Target: 4-carboxymuconolactone decarboxylase: MTDSPLRVKGREMRRKLVGKAYADRLDKEVYDDPVMEKFGELTQEMLFGTLWSRPGIDLKTRTLVCVVSDTATGRFPELKVHIRFARNHGWTEDELVEVLLHLLGYLGAPLVREALIAAREVFAELHAESGDTPK

Starting antibody, heavy chain (HC) and light chain (LC), each numbered sequentially: VH: EVQLVESGGGLVQPGGSLRLSCAASGFNIEYNEFSWVRQAPGKGLEWVSLIVIGGEENYADSVKGRFIISRDNSKNTLYLQMNSLRAEDTAVYYCARLNNNRYISVWGQGTTVTVSS VL: DIQLTQSPSFLSASVGDRVTITCRASQGIINKLAWYQQKPGKAPKLLIYGVSNLLSGVPSRFSGSGSGTEFKLTISSLQPEDFATYYCQQLYSRSSLTFGQGTRLEIK

Computed backbone of the complex, before any changes:
Amino acid sequence: MTDSPLRVKGREMRRKLVGKAYADRLDKEVYDDPVMEKFGELTQEMLFGTLWSRPGIDLKTRTLVCVVSDTATGRFPELKVHIRFARNHGWTEDELVEVLLHLLGYLGAPLVREALIAAREVFAELHAESGDTPK
Amino acid sequence: EVQLVESGGGLVQPGGSLRLSCAASGFNIEYNEFSWVRQAPGKGLEWVSLIVIGGEENYADSVKGRFIISRDNSKNTLYLQMNSLRAEDTAVYYCARLNNNRYISVWGQGTTVTVSS
Amino acid sequence: DIQLTQSPSFLSASVGDRVTITCRASQGIINKLAWYQQKPGKAPKLLIYGVSNLLSGVPSRFSGSGSGTEFKLTISSLQPEDFATYYCQQLYSRSSLTFGQGTRLEIK
């Protein structure tokens, strides 16, 4: 598929959400594949070029929607991606832990436990990338 | 050996422009959040600007529309473009790295900006 | 914007004294408060984060307390190296990570 204006916009938004270096690595390691290329093209247009580009609520809020949705549906690999979005776009680690803890009252302990484990893994990845591990 | 080193301060006339640089070493700026914080002579600390990892910017009301925070990942350098400078912008300007909960984990040494006729 | 008001603005004290500095926020900030120390001619340094957590290497004579809108920094037995200016900072609002006006602690 050629690079439509919507695809270009979507590519820019995706790189903004997940980080340029992380997006480049995914493109090389995951999406440079005949199956994943089609998925990547459609999602860059439909999700990142369209949904994520809508006005009305800010990026910080949109990332929270995804974190809660992934937790509620048990989609922990996707939760890790969206926690990275959230960390990149204004959510602190302590705030995200509080979000997940709040879901204990609504989703129950097994889902929240797995979500907290996924979050800890992403926090460790981001610490390694940043070179900062203050208490 | 994590360091932030500011440069580009100096004397400038009201209405002028100046660009501050903040060179980072020992870590990659792309994966980090930053603030500029200033301190007028004999005064307290004033937060100026924030840039998050994803690139969203925030500014104090006193500088909105006049100052632009940016970064160049290839040079591992953060910038503050200051336009339409006023006497009240006279201060030492600190570059600051924020940790994962927004506490300032690393401060630069500061660079002095003087806005005077 | 969230305003932070420190009291007192100036404090004169002797070595060995117990000193308390108060920071009041114009609205609730939960536990999103930090304390910094700055000596003349130096950049500030972080002492306490999250109201009460001492940064590694900060002497145990420093402590932080408070909640909601009122927070305190306490130095239990003042030492000569503690004469400096102290700032609180709120971290609740991303759009204005404001500082208190500062408290200058001077030797009596």

Both the structures and the binding outcomes discussed here are computed; nothing has been measured.

## HC N100S

N100 sits in CDR-H3. What verdict would you give HC N100S for binding the target?

Favourable: predicted binding goes up, and the mutation is carried forward. In the starting model, N100 leans on the target's R87 and E93, hydrogen-bonds to E93 and H127, and pairs backbone to backbone with E93. S100 keeps the E93 contacts but gives up R87 and H127. The count of contacts therefore doesn't explain the gain; one possible reason is that a smaller side chain suits this spot better.

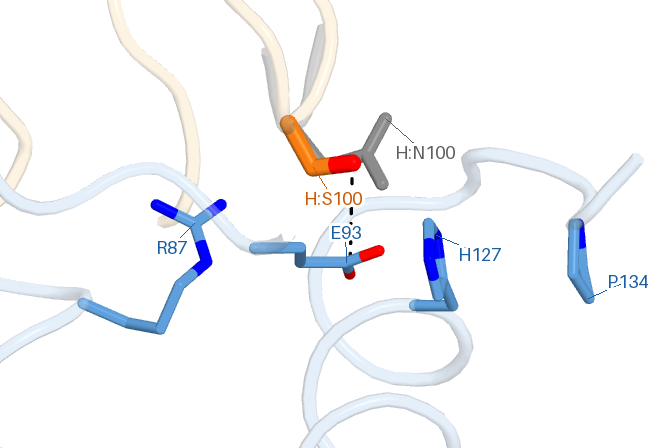
HC N100S, with the old side chain in gray, the new one in orange and the target's residues, including R87, E93 and H127, in blue. Dashes in these pictures mark polar contacts in a single prediction; the text counts only contacts that most of the models share.

## HC S100A

The same CDR-H3 position, now without its hydroxyl. Determine whether predicted binding rises after HC S100A.

No, it stays about flat, so the working design keeps S100. The serine's side-chain hydrogen bond to the target's E93 disappears, while the backbone pairing and the packing against E93 remain. LC R94 also picks up packing on the target's G90. The hydroxyl probably contributes little overall, which fits the idea that small size matters here.

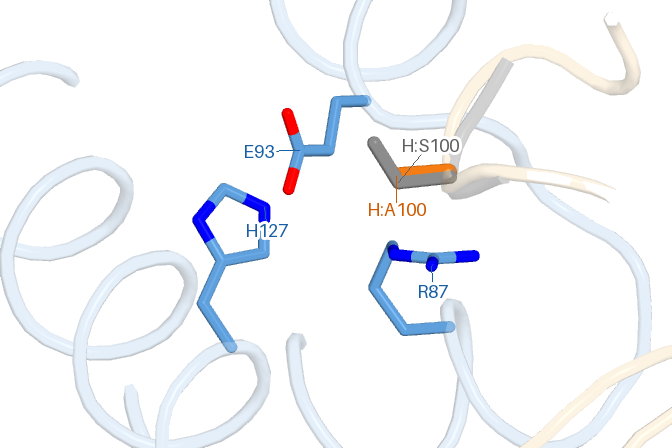
HC S100A beside the target's R87, E93 and H127.

## HC S100L

Next, a large greasy side chain at position 100. After HC S100L, is binding to the target predicted to go down?

Yes, and by a large margin; the working design stays as it was. S100 had backbone and side-chain hydrogen bonds to the target's E93. For L100 the model settles on no trustworthy placement, so there are no new contacts to interpret. Leucine is bulkier than serine or alanine and cannot hydrogen-bond through its side chain; since alanine shares that second limitation, bulk is the likelier problem.

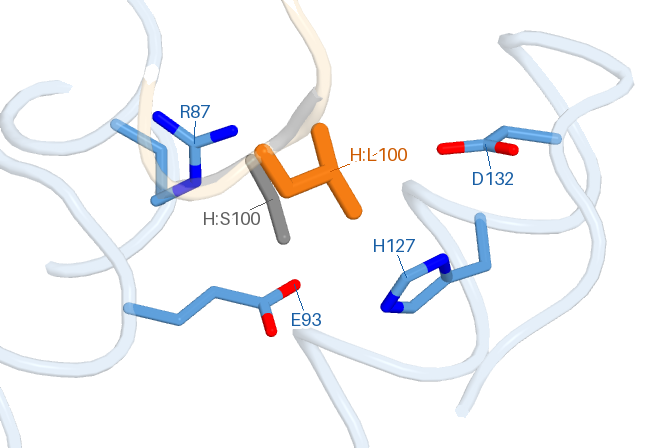
HC S100L beside the target's R87, E93, H127 and D132.

## HC Y31L

Y31, in CDR-H1, rests against the target's E129 and S130. Is the HC Y31L variant predicted to strengthen or weaken binding to the target?

It is predicted to weaken it, and the candidate is set aside. L31 still packs on E129 and S130, but neighbouring HC N32 loses its packing on S130. Leucine is greasy but not aromatic, so the missing ring is a plausible reason for the drop.

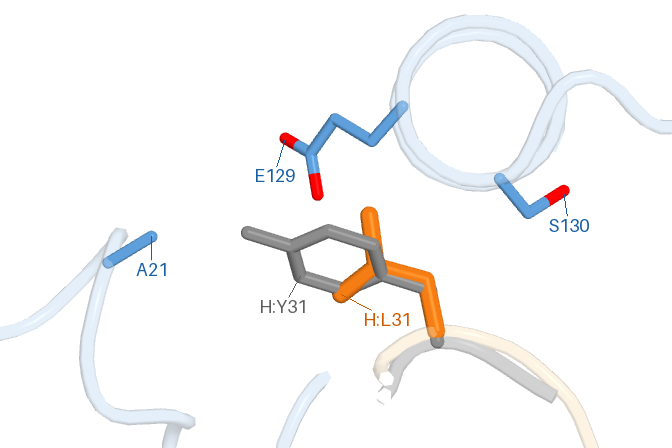
HC Y31L beside the target's A21, E129 and S130.

## HC G54R

G54 is in CDR-H2, where its backbone hydrogen-bonds to the backbone of the target's N88. What verdict would you give HC G54R for binding the target?

Unfavourable: predicted binding goes down sharply, and G54 stays. The model offers no reliable position for R54, so what replaces the N88 contact can't be read. Glycine has no side chain, and the likeliest difficulty is finding room for a long, charged one.

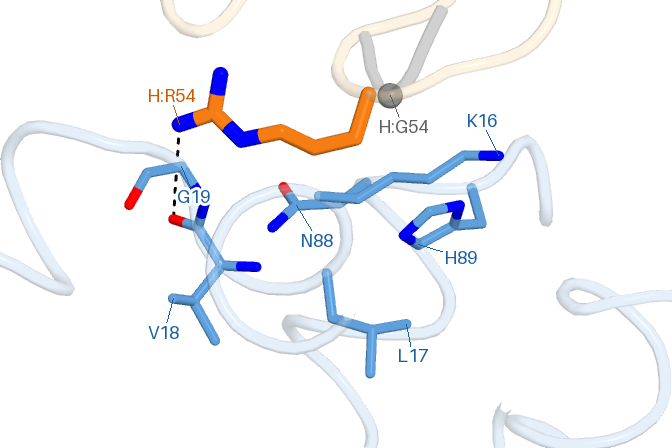
HC G54R beside the target's K16, L17, V18, G19, N88 and H89.

## HC V52H/R97I/S100E/R102L

This candidate changes one CDR-H2 residue and three in CDR-H3. Determine whether predicted binding rises after HC V52H/R97I/S100E/R102L.

No, it falls, and none of the four is carried forward. The antibody also settles in a different pose. Before, V52 packs on the target's H89, R97 lies near S130 and D132, S100 holds E93, and R102 hydrogen-bonds to the backbone of G90 and packs on T92. Afterwards, E100 forms salt bridges with the target's R7 and R11 and bonds to Q44, H52 makes only slight contact with D24 and K28, and I97 and R102's replacement, L102, have no steady partner. The new charge pairs evidently don't make up for what is lost, but the result can't be pinned on any one mutation.

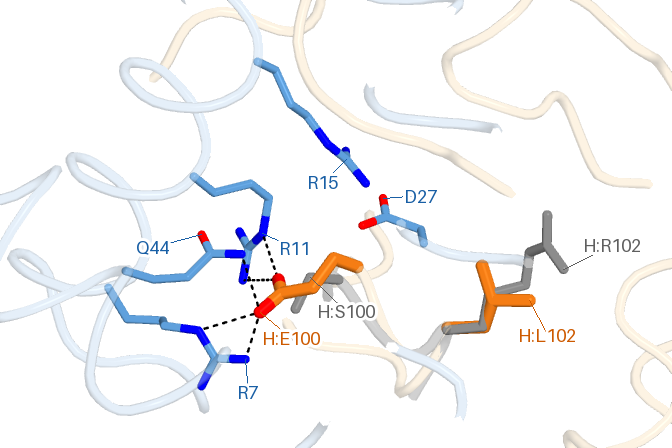
HC S100E and R102L, with the old binder laid onto the new pose, beside the target's R7, R11, R15, D27 and Q44.

## LC R94S

R94 is in CDR-L3. It packs on the target's K60, which carries the same charge, and forms a salt bridge with E95. After LC R94S, is binding to the target predicted to go down?

No, it goes up instead, and S94 joins the working design. The new serine only grazes K60, and the salt bridge to E95 is gone. Relief from placing two positive charges together may outweigh the lost attraction.

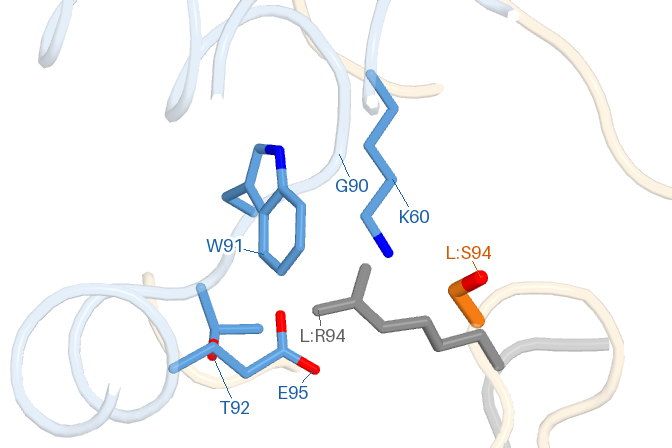
LC R94S beside the target's K60, G90, W91, T92 and E95.

## HC Y31F

Back to CDR-H1, this time keeping the ring and removing only the hydroxyl. Is the HC Y31F variant predicted to strengthen or weaken binding to the target?

Neither: predicted binding stays about the same, and the working design keeps Y31. F31 packs on the target's E129 and S130 as tyrosine does, and adds A21. Set beside the weaker Y31L, this suggests that the aromatic ring matters more than the hydroxyl.

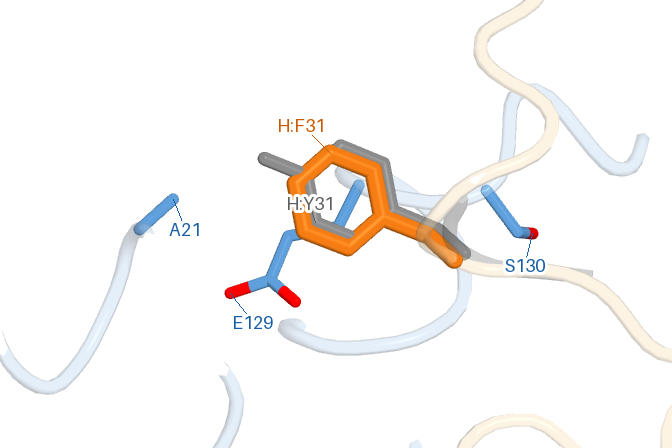
HC Y31F beside the target's A21, E129 and S130.

## HC F27L/N32P/I53V and LC Y49L

Here are two CDR-H1 mutations, one in CDR-H2 and one in the light-chain framework. What verdict would you give HC F27L/N32P/I53V with LC Y49L for binding the target?

Unfavourable: predicted binding goes down, and all four are dropped. The clearest loss is at position 32, where N32 hydrogen-bonds to the backbone of the target's S130 and packs on it, while P32 only brushes S130 and R87. V53 still packs on N88, as I53 does. L27 and L49 keep the faint contacts of their predecessors with S130 and K135. LC K32 even gains a salt bridge to E95. Proline's side chain can't replace asparagine's hydrogen bond, which may contribute, but the mutations were not separated.

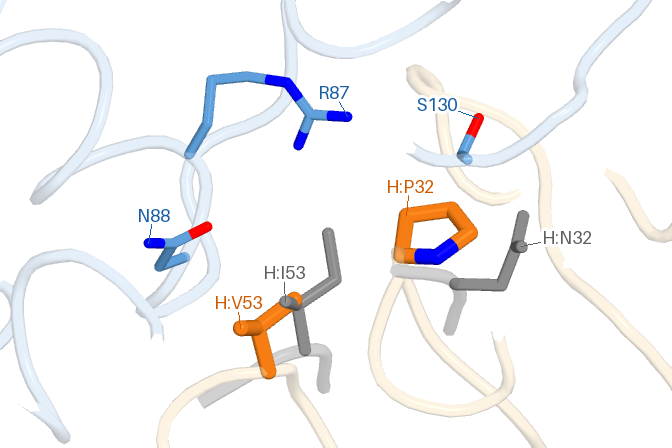
HC I53V and N32P beside the target's R87, N88 and S130.

## HC G54L

Glycine 54 again, now with an uncharged replacement. Determine whether predicted binding rises after HC G54L.

No, it falls, and G54 remains. L54 keeps the backbone pairing with the target's N88 and gains packing on V18, G19, N88 and H89. At the same time, HC E56 loses both its hydrogen bond to H89 and its packing there. A side chain at 54 may crowd its neighbours, so extra greasy contact brings no predicted benefit.

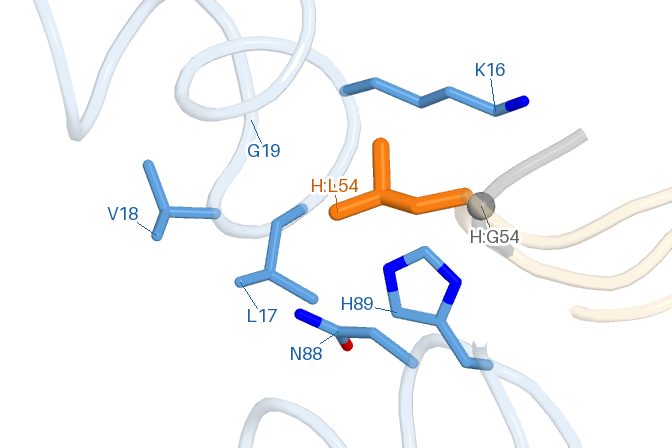
HC G54L beside the target's K16, L17, V18, G19, N88 and H89.

## HC V52L

V52, in CDR-H2, lightly touches the target's N88, H89 and G90. After HC V52L, is binding to the target predicted to go down?

No, it stays about level, and the working design keeps V52. L52 packs more firmly on H89, and LC K32 gains a salt bridge to E95, yet neither shows up as a predicted gain. The two side chains are both aliphatic and close in size, which may be why they are interchangeable.

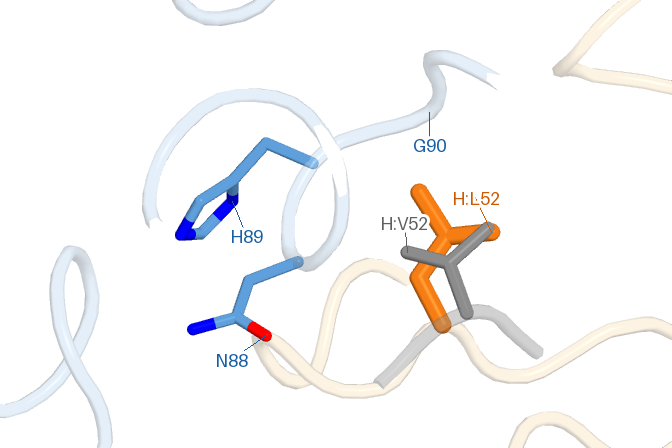
HC V52L beside the target's N88, H89 and G90.

## HC N101L

In CDR-H3, the N101 side chain hydrogen-bonds to D94 and to the backbone of E93 and D94 on the target. Is the HC N101L variant predicted to strengthen or weaken binding to the target?

It is predicted to weaken it greatly, so N101 stays. L101 still packs on D94 but loses all those hydrogen bonds, and neighbouring HC S100 loses its own bonds to E93. Leucine's nonpolar side chain can't satisfy these polar partners, a likely reason for the fall.

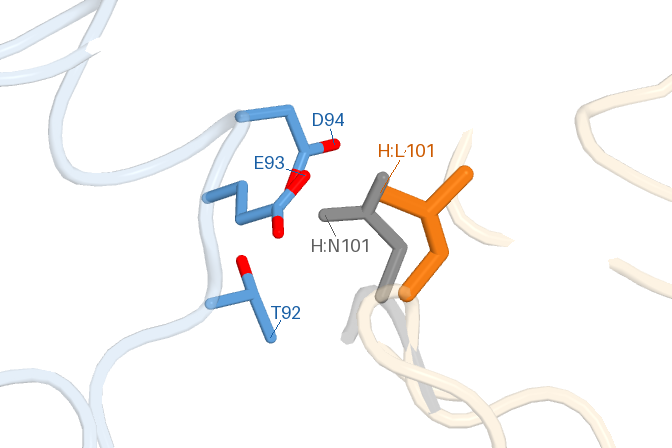
HC N101L beside the target's T92, E93 and D94.

## HC E56T

E56, in CDR-H2, hydrogen-bonds to the target's H89 and packs on it. What verdict would you give HC E56T for binding the target?

Unfavourable: predicted binding goes down, and E56 is kept. T56 makes only slight contact with H89 and K16. A new salt bridge between LC K32 and E95 doesn't compensate. Threonine is shorter and uncharged, so it probably can't replace glutamate's hold on H89.

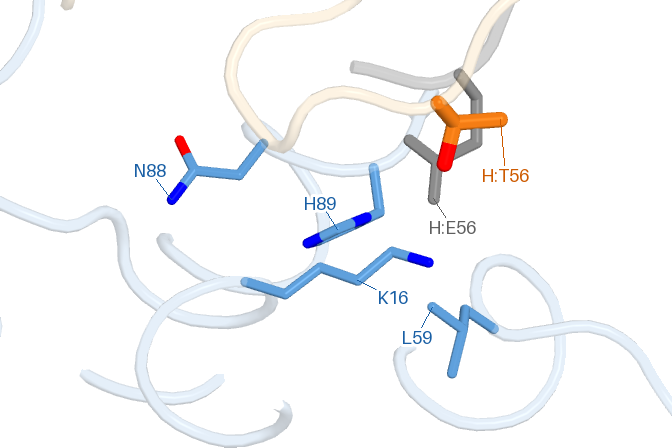
HC E56T beside the target's K16, L59, N88 and H89.

## HC Y31F/E33Q/V52L/I53V

Two CDR-H1 and two CDR-H2 mutations arrive together. Determine whether predicted binding rises after HC Y31F/E33Q/V52L/I53V.

Yes, it rises, and all four enter the working design. F31 adds the target's A21 to its packing on E129 and S130, L52 packs on H89, and V53 keeps N88. Q33 has no steady contact, where E33 barely touched R87. Elsewhere, HC E30 hydrogen-bonds to the backbone of A21, the S100 backbone to D132, and HC R102 forms a salt bridge with E95. Y31F and V52L were each about neutral alone, so the gain may come from E33Q, I53V or the combination; the data can't say which.

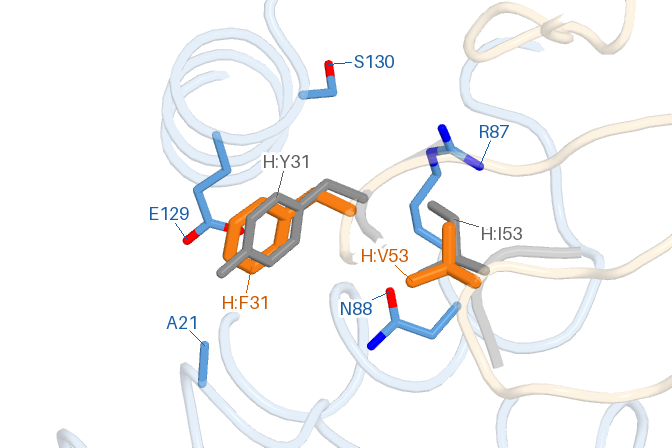
HC Y31F and I53V beside the target's A21, R87, N88, E129 and S130.

## HC V53L

V53 packs on the target's N88 from CDR-H2. After HC V53L, is binding to the target predicted to go down?

Yes, it goes down, and V53 stays. L53 still packs on N88, but the surroundings suffer: HC E30 loses its bond to the backbone of A21, F31 its packing on S130, and E56 its bond to H89. Leucine's longer side chain may disturb how the loops settle.

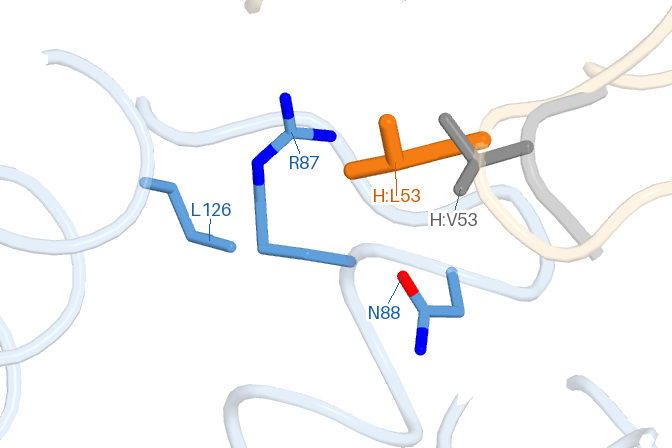
HC V53L beside the target's R87, N88 and L126.

## HC L52D

L52 packs on the target's H89. Is the HC L52D variant predicted to strengthen or weaken binding to the target?

It is predicted to weaken it greatly, and L52 is retained. D52 only skims N88 and H89, and nearby HC E56 loses its hydrogen bond and packing on H89. Swapping a greasy side chain for a charged one, close to another acid, is a plausible cause.

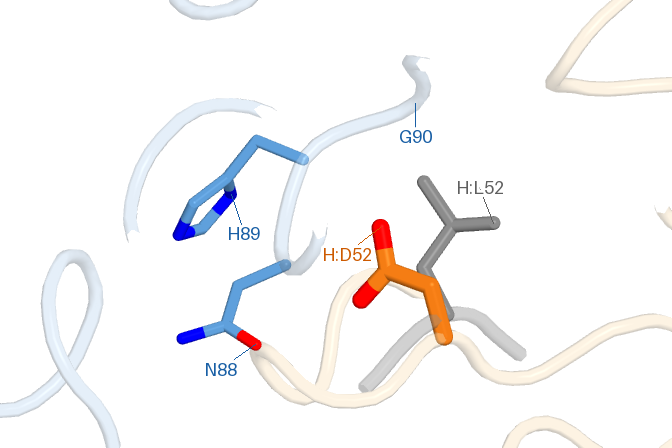
HC L52D beside the target's N88, H89 and G90.

## What this target wants from a binder

The best design carries HC Y31F/E33Q/V52L/I53V/N100S and LC R94S, and its predicted binding is far better than the starting antibody's, though its modelled interface is only moderately confident: VH: EVQLVESGGGLVQPGGSLRLSCAASGFNIEFNQFSWVRQAPGKGLEWVSLILVGGEENYADSVKGRFIISRDNSKNTLYLQMNSLRAEDTAVYYCARLNSNRYISVWGQGTTVTVSS VL: DIQLTQSPSFLSASVGDRVTITCRASQGIINKLAWYQQKPGKAPKLLIYGVSNLLSGVPSRFSGSGSGTEFKLTISSLQPEDFATYYCQQLYSSSSLTFGQGTRLEIK

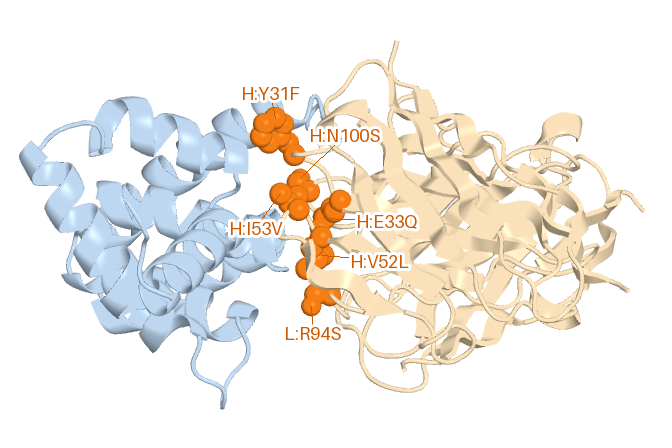
The whole final complex, with the target in pale blue, the binder in pale orange and the side chains that differ from the start as orange spheres.

The predictions favor a heavy chain that does most of the work. In CDR-H3, position 100 wants a small residue: serine beats asparagine, alanine matches serine, and leucine fails badly. Position 101 wants asparagine's polar side chain for E93 and D94. R102 reaches G90, T92 and E95, but its value is less certain because it was only replaced within a group.

In CDR-H2, keep glycine at 54, since both arginine and leucine weaken predicted binding, and glutamate at 56 for H89. Position 52 accepts valine or leucine but not aspartate. At 53, valine is favored over leucine; its edge over isoleucine is untested alone. In CDR-H1, position 31 wants an aromatic ring, with or without the hydroxyl, while N32's bond to the S130 backbone looks useful but was never tested singly.

On the light chain, a small, neutral residue at 94 is favored over arginine beside K60. Above all, avoid bulk at HC 100 and 54, a negative charge at HC 52, and the loss of polar groups facing E93, D94 and H89.